Reading a minibinder interface, mutant by mutant

The target is a DUF5675 domain-containing protein: MKLTLKRRYFAETYTIGTLFIDGVRFCDTLEDKNRDDNRNGKFDNGEQKVKNETAIPFGTYEITVNRSPRFGRDLPRLLNVPHFDGILIHRGNTGKDTSGCILVGENKVKGRVINSTPYELELTKRCKAAIARKEKITIEIV

The starting design is a 65-residue minibinder: QKLIDMSDEELIAYLDKFFDKYLGEDPTGSPDEFEEEADEIVEQLNEHQFDIFFKMFKYYKRKYR

Predicted starting complex, target first:
């Protein structure tokens, strides 16, 4: 199962993207500010992570599904993200909800996603189904 | 009546009113209210009922978009 997050709008405090599942458009995304300015998967050349206000670097990451103690439910989690721990794909509506994570929903208003709950649950269900089939799940962030 | 105890027909009727309120032709609910009510609804559903929920969600998004 291959996810592609195509970042398409880079604001001063947030990033808007489109999430694809196996090449099929699934939803929009909201993340913190991109600080990997040269898109090499690193924070270099004066680039610097700001805690809770930084989107993860570009690159490809493996996904698993675990119960999140913070949210009390199973959620997709990205593995081995440089400079980050506990990066989830979850529901939320604004940059206050991100903290480096990827929010799913519909971008109809500047800096926000809406209708987030159905997309999180469906994505989680598909990820669980892939794991049950013993398939690897990857997300490529471009 | 608890959502888990509804027939498919009863659930569809319930969800049709819910989605119409937020995603229909003339919505009266807010996006924040949608997130709260959707969360409450989906926590009460089994897997089959969630499949109905998500199919109806996509139907409304396609129809009124």
């Amino acid at each position: 199962m291959k996810l592609t997050l195509k970042r398409r709008y880079f604001a001063e405090t947030y990033t808007i993207g489109t999430l694809f599942i196996d090449g099929v458009r699934f939803c929009d995304t909201l993340e913190d500010k991109n600080r990997d300015d040269n898109r090499n998967g690193k924070f270099d050349n004066g680039e610097q992570k700001v805690k809770n206000e930084t989107a993860i670097p570009f690159g490809t990451y493996e996904i698993t599904v675990n119960r999140s103690p913070r949210f009390g439910r199973d959620l997709p989690r990205l593995l081995n993200v440089p400079h980050f721990d506990g990066i989830l794909i979850h529901r939320g509506n604004t940059g206050k909800d991100t903290s480096g994570c990827i929010l799913v929903g519909e971008n109809k208003v500047k800096g926000r996603v809406i209708n987030s709950t159905p997309y999180e649950l469906e994505l989680t269900k598909r990820c669980k189904a892939a794991i049950a089939r013993k398939e690897k799940i990857t997300i490529e962030i471009v | 009546q608890k959502l888990i105890d509804m027939s498919d027909e009863e659930l569809i009727a319930y969800l049709d009113k819910f989605f119409d309120k937020y995603l229909g032709e003339d919505p009266t609910g807010s996006p924040d209210e949608f997130e709260e009510e959707a969360d409450e609804i989906v926590e009460q559903l089994n897997e089959h009922q969630f499949d109905i929920f998500f199919k109806m969600f996509k139907y409304y998004k396609r129809k009124y978009r």

The site centres on a target helix carrying T117, P118, Y119, L121, E122 and K125, with R91, N93, E106 and N115 in nearby loops. The binder meets it with its second and third helices. Every verdict on binding here, like every structure, comes from computation rather than measurement. All substitutions are in the binder.

What does A38S do to recognition of the target? Result: predicted recognition improves. In helix 2, A38 rests against target T117, whereas serine makes no lasting contact. Meanwhile binder D39 gains a hydrogen bond to T117 and binder E43 a salt bridge to target R91, though some packing is lost. The benefit may therefore be indirect. A38S is kept.

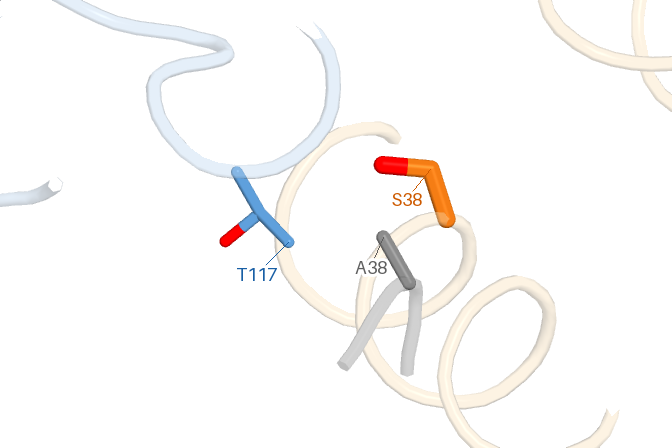
A38S beside target T117, with the old side chain gray, the new one orange and target residues blue. Here and below, any dashes link polar atoms that lie close in one sampled model; the description keeps to bonds found in a majority of the models.

How does K61R change affinity? Result: it lowers predicted affinity relative to the best design so far, and is dropped. Both side chains form a salt bridge from helix 3 to target E106. Farther away, binder E35 loses its hydrogen bond to target N93 but gains others, so the contacts give no clear cause.

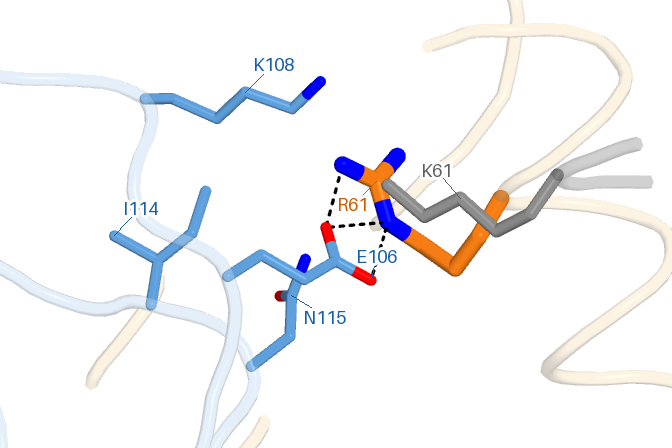
K61R with target E106, K108, I114 and N115.

Is the S7T and G29M mutant better, worse or tied? Result: far worse in the model, with no reliable placement on the target. Neither original loop residue has a steady target contact. Losing glycine's flexibility could strain a turn, but that is a guess. Neither substitution stays.

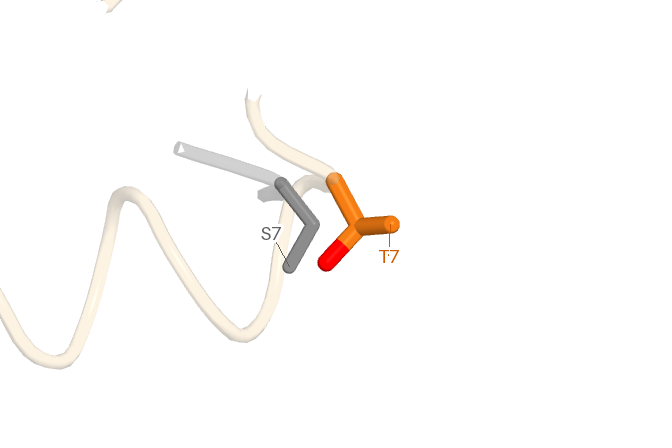
S7T, with no target residue near enough to draw.

Does binding get better or worse with S38A and K61R together? Result: most likely neither, as predicted binding is about level. A38 only grazes target T117, and R61 preserves the salt bridge to target E106. Gains and losses elsewhere may cancel. The best design so far retains S38 and K61.

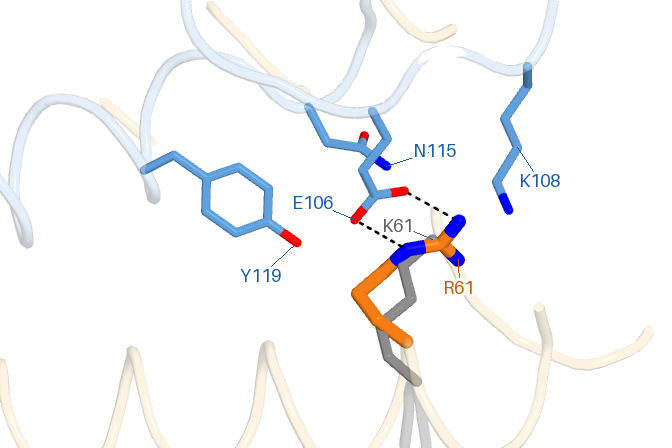
K61R with target E106, K108, N115 and Y119.

Are Y22N and E43D positive, negative or null for affinity? Result: strongly negative by prediction, and both are discarded. No dependable complex emerges. The shorter aspartate may miss E43's salt bridge to target R91, while Y22, which has no steady target contact, may support the binder's fold from helix 1.

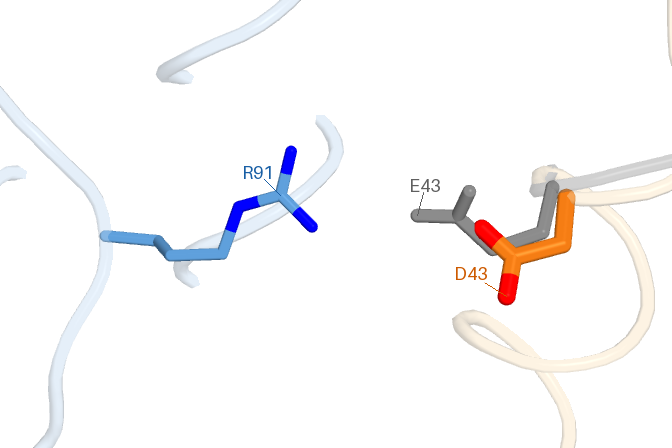
E43D laid onto the earlier design's pose, beside target R91.

How do V42T and Y60W affect recognition? Result: modelled recognition improves. Threonine keeps valine's branched shape and its packing on target L121 while adding a hydroxyl. Position 60 makes no steady target contact with either ring. Binder P31 and F34 regain their packing on target I114 and P118, respectively, as some other contacts lapse. Neither substitution can be credited alone, and both are carried forward.

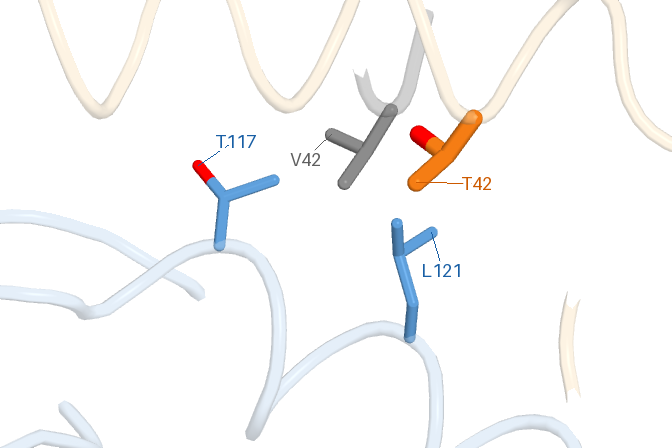
V42T with target T117 and L121.

What happens to affinity with F34L and E35R? Result: predicted affinity falls sharply, and the model cannot place the mutant with confidence. Binder F34 lies against target N115 and P118. Binder E35 hydrogen-bonds to target N93, T117 and the backbone from N115 to T117. A long, positive arginine probably cannot replace that hydrogen-bond acceptor, though losing the ring may also matter. Both are dropped.

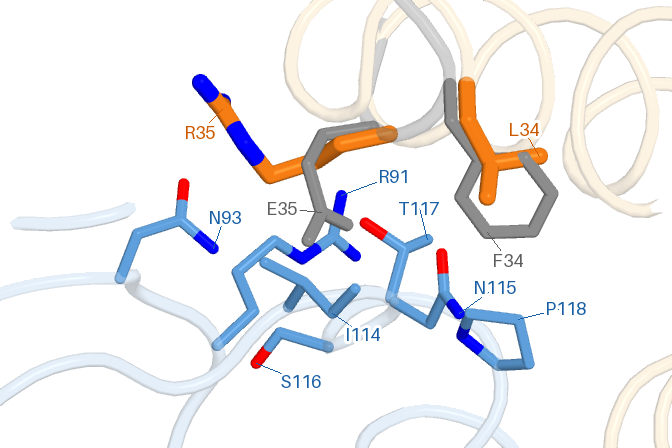
E35R and F34L laid onto the earlier pose, with target N93, N115, T117 and P118.

Do E35L and F54L come out better, worse or tied? Result: worse, as computed, so neither is kept. The binder shifts, and L35 trades glutamate's hydrogen bonds for packing on target R91, G92 and N93. L54 still touches target P118 and E122 but exchanges Y119 for L121. Binder E47 and F50 leave target K125. New polar contacts from binder P31 and D32 apparently do not compensate.

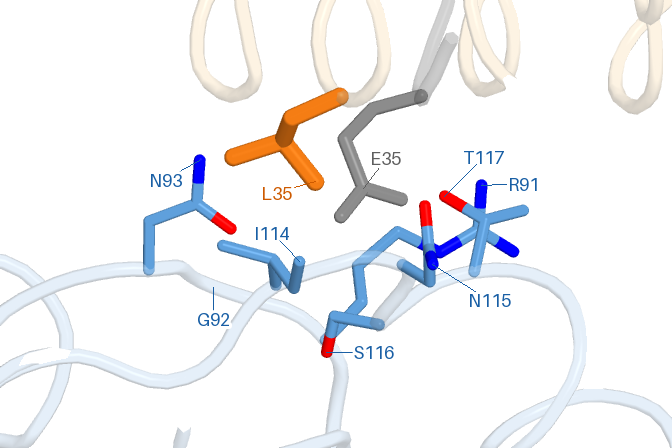
E35L with target R91, G92, N93 and T117.

Do F54R and K61M strengthen or weaken binding? Result: they are expected to weaken it greatly, and no convincing bound arrangement appears. F54R puts a charge where a ring covers target P118, Y119 and E122, while K61M removes the charge that pairs with target E106. Either could be costly, and both are set aside.

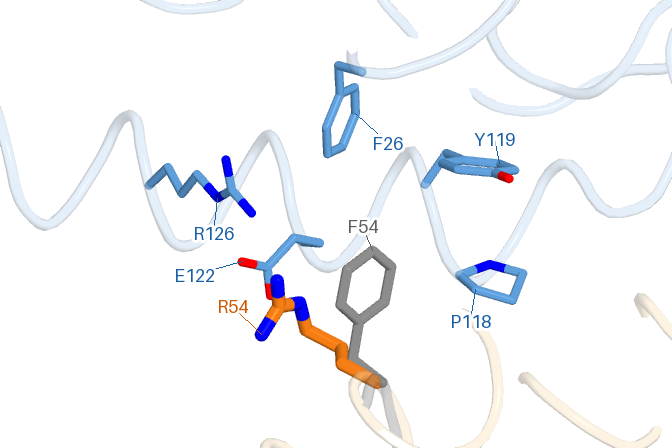
F54R laid onto the earlier pose, with target P118, Y119 and E122.

How do F34L and F50E rate for affinity? Result: strongly negative in the prediction, with the binder's position unresolved. Binder F50 spans target L121, E122 and K125. Glutamate might pair with K125, but probably suits the greasy L121 and acidic E122 poorly. F34L also removes a ring from target N115 and P118. Neither stays.

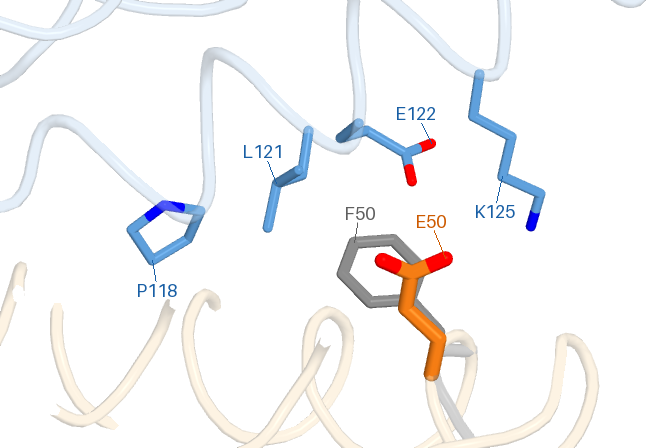
F50E laid onto the earlier pose, with target L121, E122 and K125.

What do P31K and E35D do to recognition? Result: predicted recognition suffers badly, leaving no trustworthy complex. Aspartate keeps E35's charge but may be too short to reach its hydrogen-bond partners. P31K also replaces a rigid proline that rests on target I114. Both are rejected.

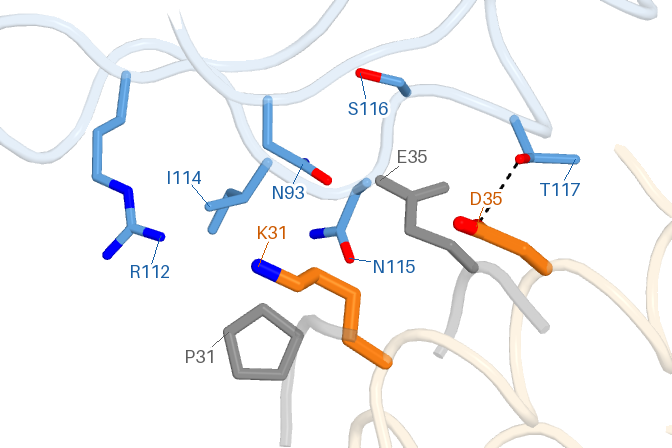
E35D and P31K with target N93, I114, N115 and T117.

How do the reversions S38A and T42V change affinity? Result: they lower computed affinity greatly and are not kept. Binder position 38 touches target T117 before and after, position 42 likewise touches target L121, and binder D32 even gains a salt bridge to target R112. Two hydroxyls disappear, but the contacts do not explain so large a drop.

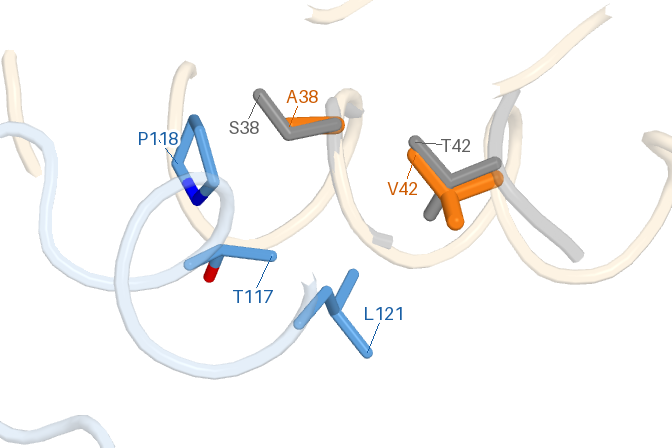
S38A and T42V with target T117, P118 and L121.

Is the F53L and F57D mutant better, worse or tied? Result: far worse by prediction, with no assured docking. Both original rings lie against target P118, and F57 also meets target N115 and Y119. Shrinking one and replacing the other with a small acid probably breaks up this nonpolar packing. Both phenylalanines stay.

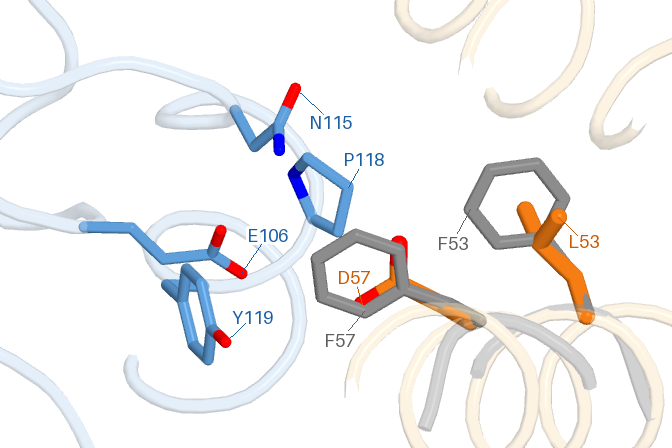
F57D and F53L laid onto the earlier pose, with target N115, P118 and Y119.

Does binding get better or worse with E35Q? Result: much worse, the model predicts. Glutamine hydrogen-bonds to target S116 and T117, but loses N93 and the backbone of N115 and T117. This lone substitution keeps the size and removes the charge, suggesting that the site favors a carboxylate. That makes chemical sense at the start of a helix, where exposed backbone NH groups welcome a negative acceptor. E35 remains.

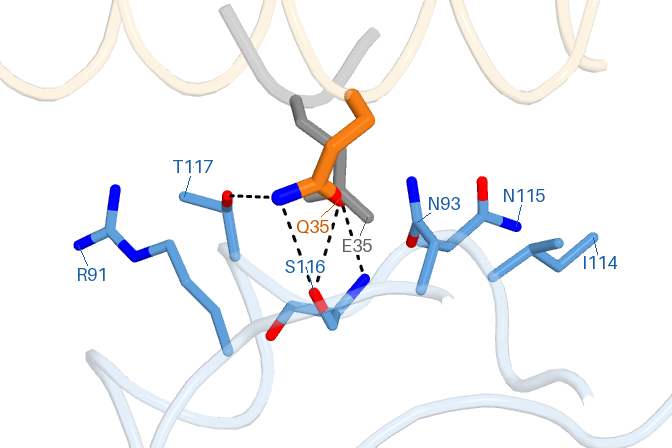
E35Q with target N93, N115, S116 and T117.

Are S38A and K61R positive, negative or null on a design carrying T42 and W60? Result: positive for predicted affinity, and both are adopted. Alanine touches target T117 as serine does, and arginine maintains the salt bridge to target E106, so the contacts offer no explanation. The same pair only ties alongside V42 and Y60, which suggests that its value depends on the surrounding sequence.

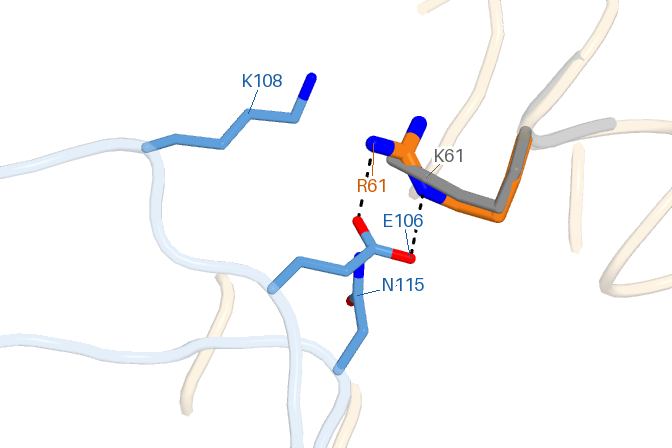
K61R with target E106, K108 and N115.

How do D16N and L23F affect recognition? Result: modelled recognition improves, and both are kept. In helix 1, L23 only brushes target N115, whereas the larger phenylalanine settles against it. Position 16 has no steady target contact in either form. The added packing is a plausible cause, although neither substitution is tested alone.

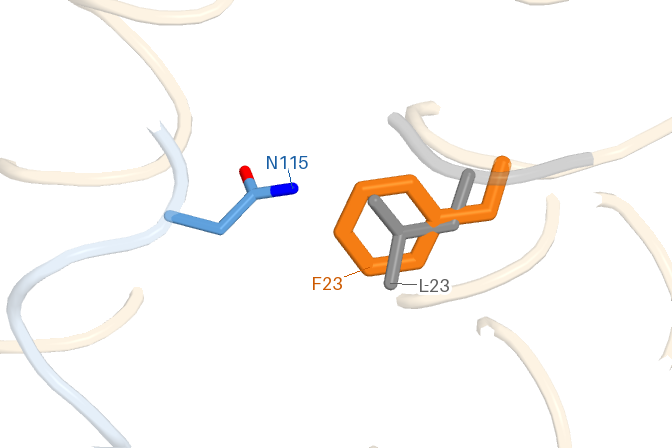
L23F beside target N115.

What does R61H do to affinity? Result: it lowers predicted affinity. Histidine still touches target E106, but a hydrogen bond replaces the salt bridge. Being shorter and mostly neutral, it is probably a poorer partner for that acid. R61 stays.

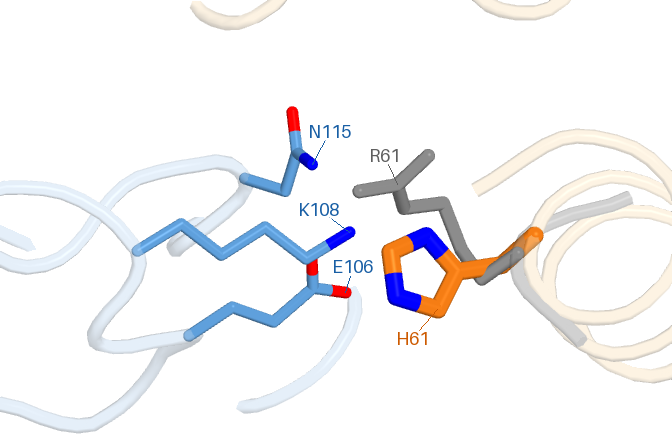
R61H with target E106, K108 and N115.

Is D32N better, worse or tied? Result: a predicted tie. Binder D32 only skims target N93, and asparagine just reaches target N93 and R112, so this charge seems to matter little here. The best design so far is unchanged.

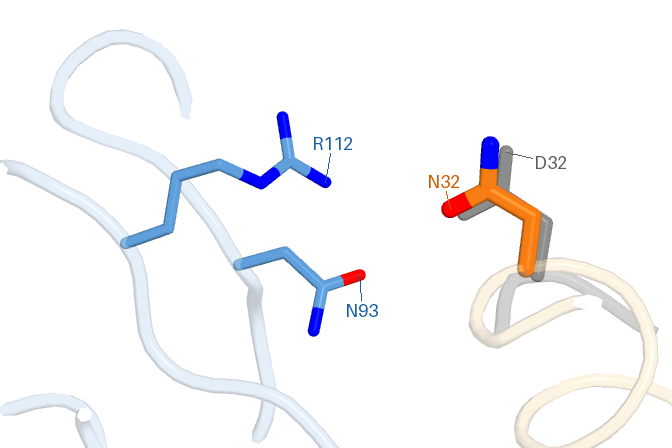
D32N with target N93 and R112.

Do T42V and F50K strengthen or weaken binding? Result: predicted binding weakens greatly, and both are dropped. V42 touches target T117 as well as L121. K50 keeps target L121 but loses the ring's contacts with E122 and K125, and binder F54 slips off target Y119. Lost aromatic packing may contribute, but T42V also appears in an earlier large drop.

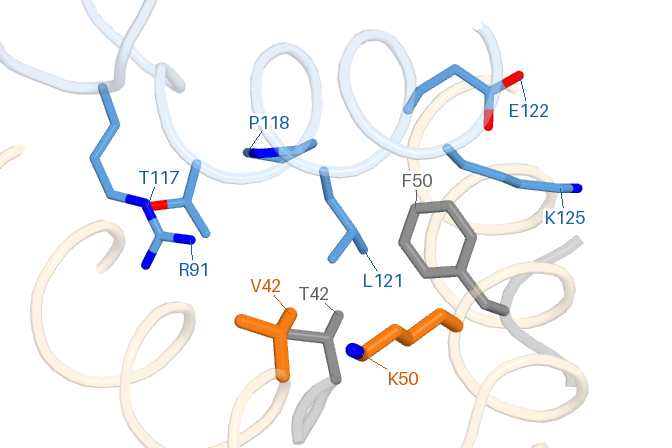
F50K and T42V with target T117, L121, E122 and K125.

The best design overall carries D16N, L23F, V42T, Y60W and K61R, with alanine restored at position 38. It is predicted to bind far better than the start, through a confidently modelled interface.

Its sequence is: QKLIDMSDEELIAYLNKFFDKYFGEDPTGSPDEFEEEADEITEQLNEHQFDIFFKMFKYWRRKYR

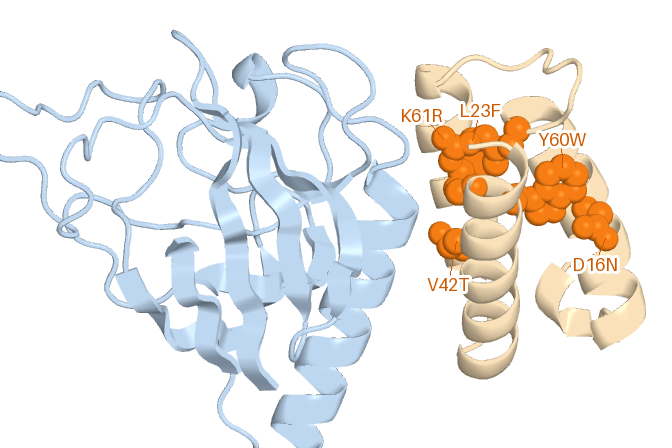
The final complex, with the target pale blue, the binder pale orange and side chains that differ from the start as orange spheres.

What, then, does this target want? The predictions favor glutamate at binder position 35, hydrogen-bonding to target N93 and the stretch from N115 to T117. They also favor phenylalanines at binder positions 34, 50, 53, 54 and 57, covering the target surface from N115 to K125, although these rings are only ever replaced alongside another substitution.

Around that core, the favored design pairs binder R61, D39 and D51 with target E106, R91 and K125, respectively. It also sets binder T42 against target L121 and binder F23 against target N115, each introduced with a partner substitution that may share the credit. Binder position 38 takes alanine or serine depending on context, and position 32 tolerates asparagine. The predictions argue against neutralising E35, and probably against shortening it or reversing its charge. They also discourage charged residues in the aromatic patch and histidine at binder position 61.